Designing an antibody against SpoVG

A tyrosine on a strand, amid charged side chains, marks this site on septation protein SpoVG from an unclassified Bacillota bacterium. The binder is an antibody Fv, with its VH and VL chains each numbered sequentially. All structures and outcomes here are model predictions, and none has been checked by experiment.

Target: MELKLKSFTKVEKREDSKLRGYASVTIDDCFAVESIRLLEGVKGLYLGFPSREYVNKEGETVHKDTCHPVNPETRKQFEDLIFAEYNKSE

Starting design and first lead: VH: EVQLVQSGAEVKKPGASVKVSCEASGYDFASFEMNWVRQATGQGPEWMGWMIPKYDDTGYAQKFQGRVTLTGDTSISTAYMELSSLRSEDTAVYYCARTYGNNVVTYALFLRLWGRGTLVTVSS VL: DIVMTQSPSILSASVGDRVTITCRASQTIRDNLAWYQQKPAEAPKLLIYKASNLLSGVPSRFSGSGSGTEFTLTISSLQPDDFGIYYCQQSFTDPSNFGQGTKVEIK

Problem: VH T58, in CDR-H2, only grazes target V42 and K43. What does T58E do?

Solution: The predicted effect is neutral, so the starting design stays. The glutamate packs against target K43 and VL T93 meets target E15. Possibly offsetting this, VH D57 loses its salt bridge to target K18, and VH Y100 its hydrogen bond to target G59.

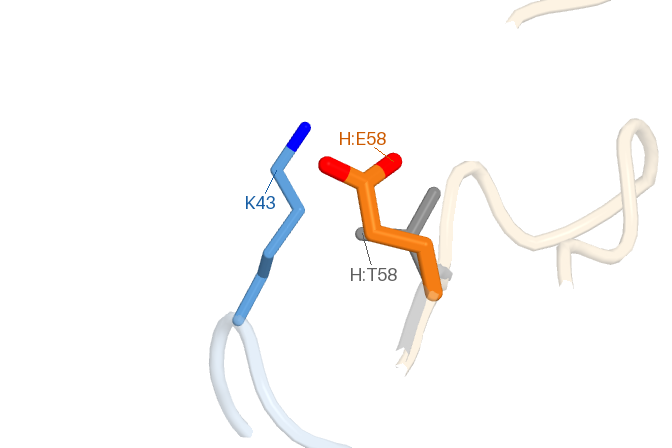
VH T58E beside target K43, with the old side chain gray, the new one orange and the target blue. The close-ups each come from a single predicted structure, whose polar contacts are dashed; the description keeps to bonds found in a majority of the models.

Problem: VH T99, in CDR-H3, just brushes target E60. How does T99V fare?

Solution: The predicted effect is strongly negative, and the mutant cannot be placed reliably on the target. Valine is similar in size but lacks the hydroxyl, which may help shape the loop.

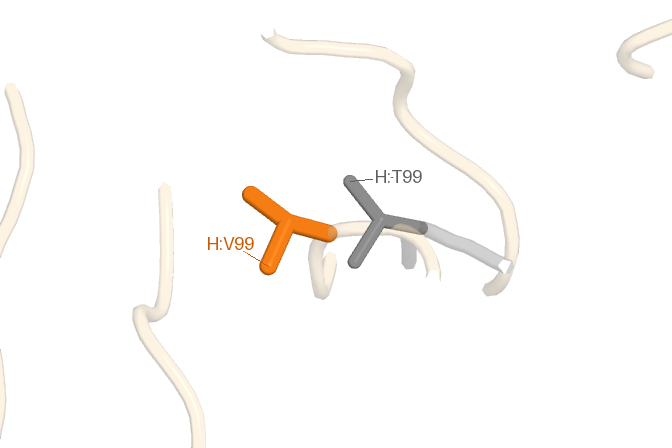
VH T99V, with no target residue close enough to draw.

Problem: VH L109, in CDR-H3, has no lasting target contact. What comes of L109K?

Solution: A large positive effect is predicted, making this mutant the current lead. The lysine has no lasting contact either. VL T93 picks up target E15, but it also did so with T58E, without benefit, so the contacts leave the gain unexplained.

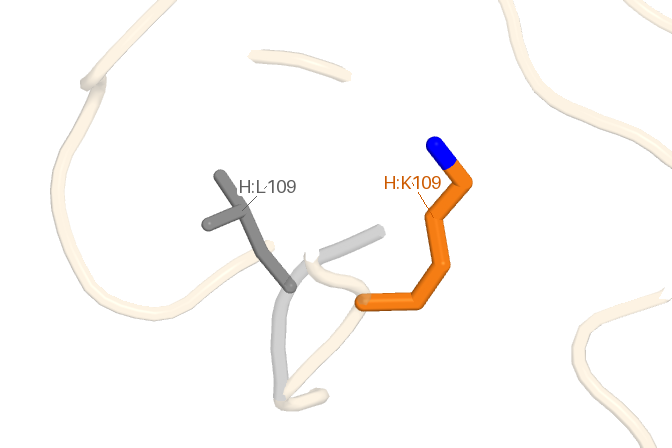
VH L109K, with no target residue nearby.

Problem: VH V105, in CDR-H3, hydrogen-bonds to target K18, backbone to backbone. What happens with V105L?

Solution: The predicted effect is negative. Leucine keeps that bond and reaches target L19, but VH D57 loses its hydrogen bond to target Y46 and VH Y107 leaves target D16. The extra bulk may displace its neighbors.

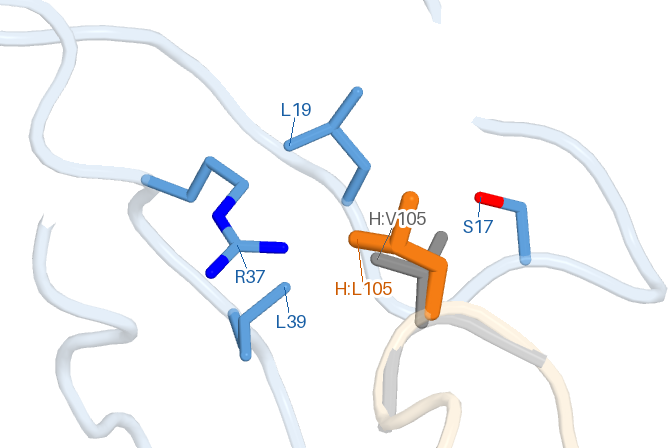
VH V105L with target S17, L19, R37 and L39.

Problem: VH Y55, in CDR-H2, rests against target Y46. What follows from Y55G?

Solution: This swap has a large negative predicted effect. The contact disappears, along with VH D56's salt bridge to target K43 and VH D57's bonds to target K18 and Y46. The ring probably steadies the whole loop.

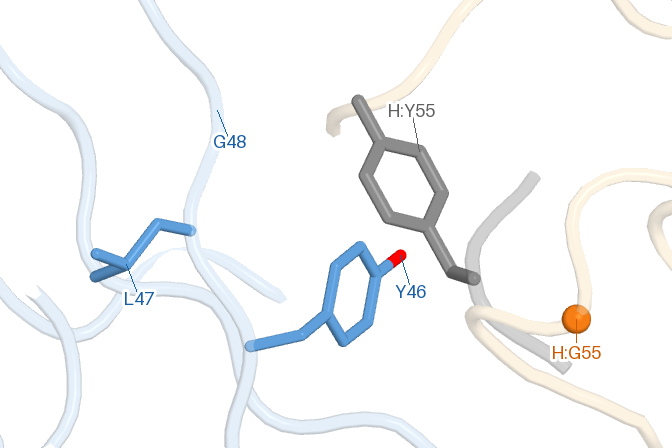
VH Y55G with target Y46, L47 and G48.

Problem: The current lead carries VH L109K, and its VH T58 still skims target V42 and K43. What does T58E do here?

Solution: This time the predicted effect is positive, and the swap is kept. Glutamate again packs against target K43, now without losses elsewhere. Its longer reach may help, though the earlier tie suggests a benefit that depends on context or is uncertain.

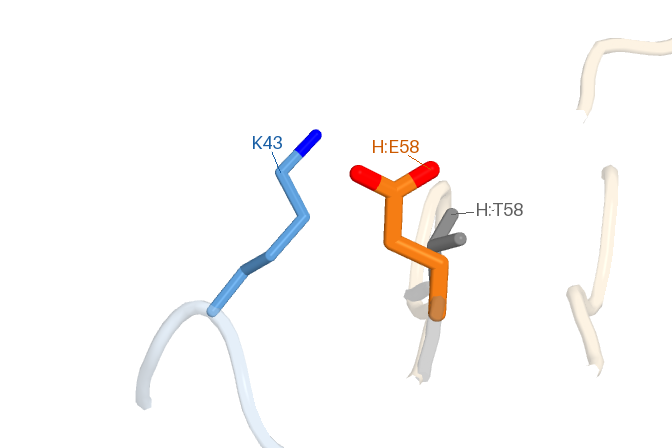
VH T58E next to target K43.

Problem: VH V104, in CDR-H3, lies against target L39. How does V104I compare?

Solution: The prediction hardly moves, and valine stays. Isoleucine makes the same contact, so either branched hydrophobic side chain seems to fit.

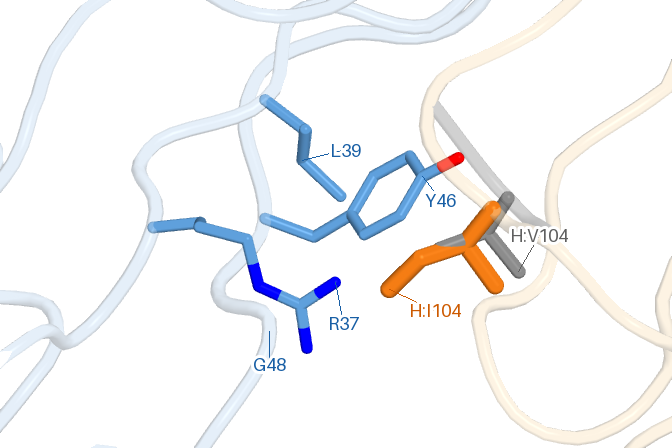
VH V104I with target R37, L39, Y46 and G48.

Problem: What about V104K, at that same VH contact with target L39?

Solution: Here the predicted effect is sharply negative. Lysine touches target L39 and G48, and VH R98 gains a salt bridge to target E58. However, the new charge sits near target R37, where repulsion likely outweighs those additions.

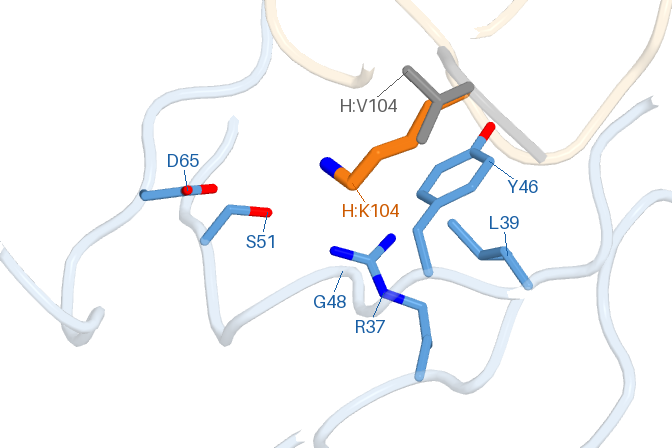
VH V104K with target R37, L39, Y46, G48, S51 and D65.

Problem: The backbone of VH G101, in CDR-H3, hydrogen-bonds to target E60. What does G101K bring?

Solution: It brings a large negative predicted effect. Lysine meets target T61 and some contacts form elsewhere, but the bond to target E60 goes, and VH Y100 loses its hold on target G59 and E60. This close approach probably depends on glycine's small size or flexibility.

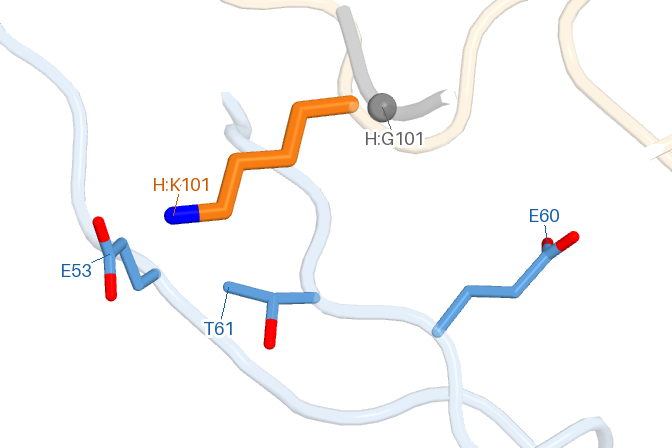
VH G101K with target E53, E60 and T61.

Problem: VH R98, in CDR-H3, forms a salt bridge with target E60. What is the effect of R98K?

Solution: The predicted effect is negative. The bridge survives, so charge alone seems insufficient. Arginine's broad, flat tip may hold the geometry better.

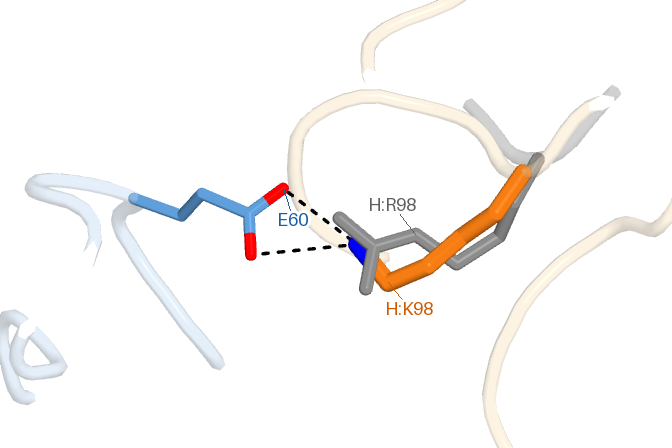
VH R98K with target E60.

Problem: VL P95, in CDR-L3, makes no consistent target contact. How does P95R turn out?

Solution: With a positive predicted effect, this mutant becomes the current lead. Arginine makes no consistent contact itself, but VH D57 gains a hydrogen bond to the target K43 backbone, VH V104 reaches target Y46, and VL N32 hydrogen-bonds to target D16. Replacing the rigid proline may let the loops settle differently.

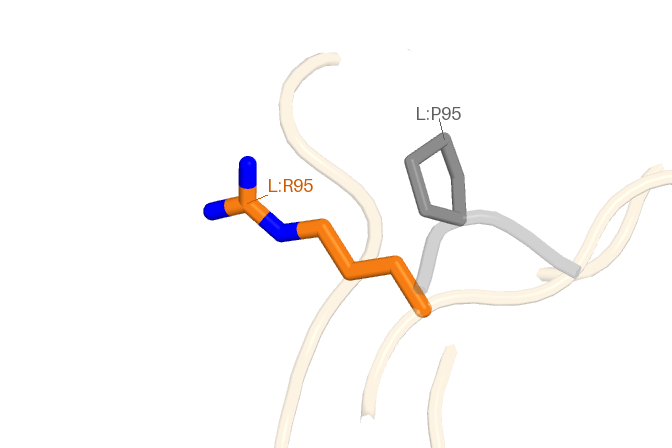
VL P95R, with no target residue in drawing range.

Problem: VH R112, in CDR-H3, lightly touches target E58 and E60. What happens with R112S?

Solution: The predicted effect is negligible, and arginine remains. Serine only grazes target E60, suggesting that this peripheral charge contributes little.

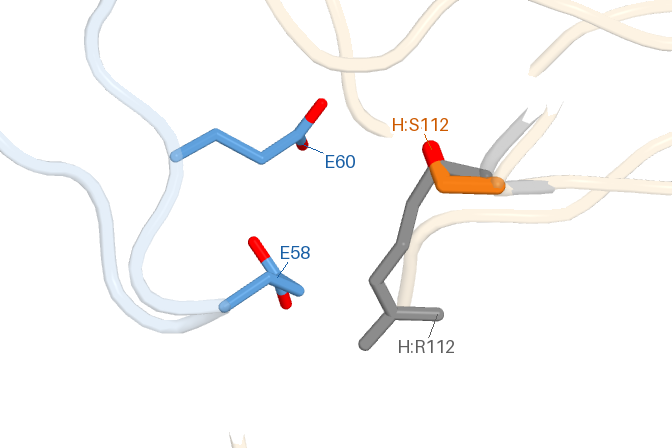
VH R112S with target E58 and E60.

Problem: VH Y100, in CDR-H3, hydrogen-bonds to the target G59 backbone and leans on target E60. What does Y100W do?

Solution: The prediction is about level, so tyrosine stays. Tryptophan covers target E58, G59 and E60, perhaps making up for the missing bond to G59 and the loss of VL N32's bond to target D16.

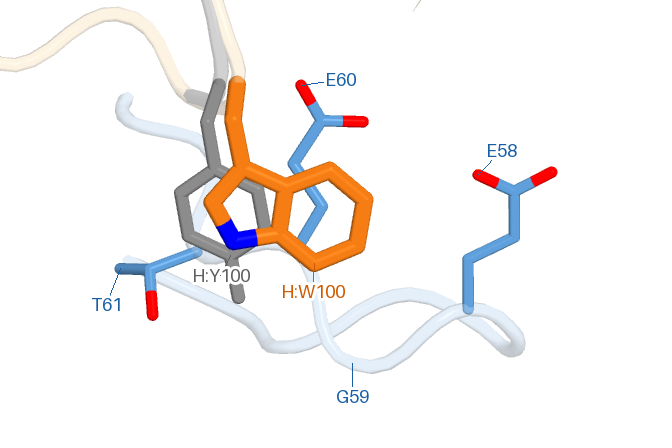
VH Y100W with target E58, G59, E60 and T61.

Problem: VH E58 packs against target K43. What comes of E58L?

Solution: No real effect is predicted, and glutamate is retained. Leucine makes the same contact, which suggests that packing matters more here than charge.

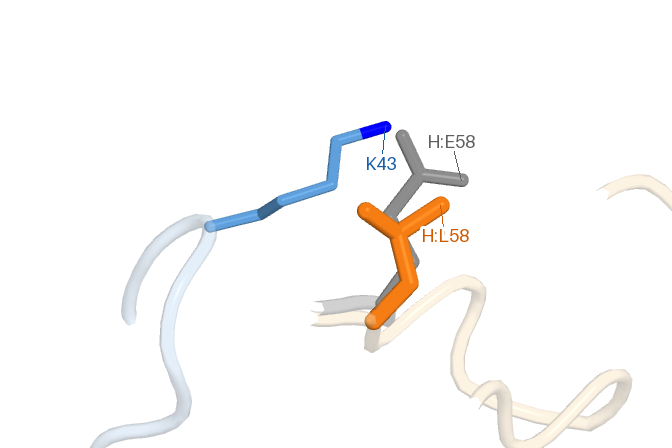
VH E58L beside target K43.

Problem: VH D57, in CDR-H2, touches target G41 and Y46 and hydrogen-bonds to the backbone of target V42 and K43. How does D57N fare?

Solution: The effect is predicted to be strongly negative. Asparagine keeps only the Y46 contact, while VH W50, VH V104 and VL N32 lose target V42, Y46 and D16, respectively. A carboxylate probably accepts hydrogen bonds from this stretch of backbone better than a neutral amide does.

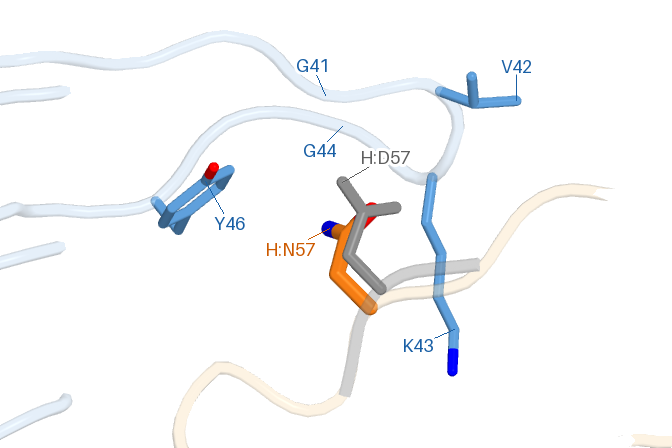
VH D57N with target G41, V42, K43, G44 and Y46.

The best design overall combines VH T58E, VH L109K and VL P95R. Its predicted effect relative to the start is strongly positive, and its interface is modelled with confidence.

Final design: VH: EVQLVQSGAEVKKPGASVKVSCEASGYDFASFEMNWVRQATGQGPEWMGWMIPKYDDEGYAQKFQGRVTLTGDTSISTAYMELSSLRSEDTAVYYCARTYGNNVVTYAKFLRLWGRGTLVTVSS VL: DIVMTQSPSILSASVGDRVTITCRASQTIRDNLAWYQQKPAEAPKLLIYKASNLLSGVPSRFSGSGSGTEFTLTISSLQPDDFGIYYCQQSFTDRSNFGQGTKVEIK

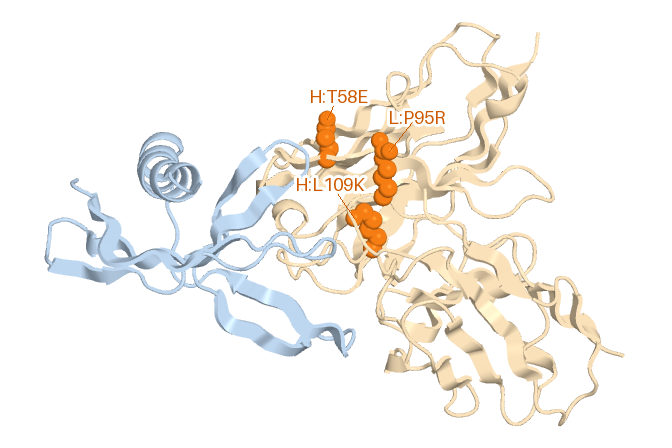
The final complex, with the target pale blue, the binder pale orange and the changed side chains as orange spheres.

For this target, the predictions favor a CDR-H2 with aromatic VH Y55 against target Y46 and acidic VH D57 at the backbone of target V42 and K43. Glutamate or leucine suits VH 58. In CDR-H3, they favor VH R98 and G101 facing target E60, tyrosine or tryptophan at VH 100, valine or isoleucine at VH 104 against target L39, and compact VH V105 by target K18. Away from direct contact, VH K109 and VL R95 are preferred.

The predictions argue against positive charge near target R37, added bulk at VH 101 or 105, and removal of the VH Y55 ring. Even the conservative VH swaps D57N, R98K and T99V are best avoided.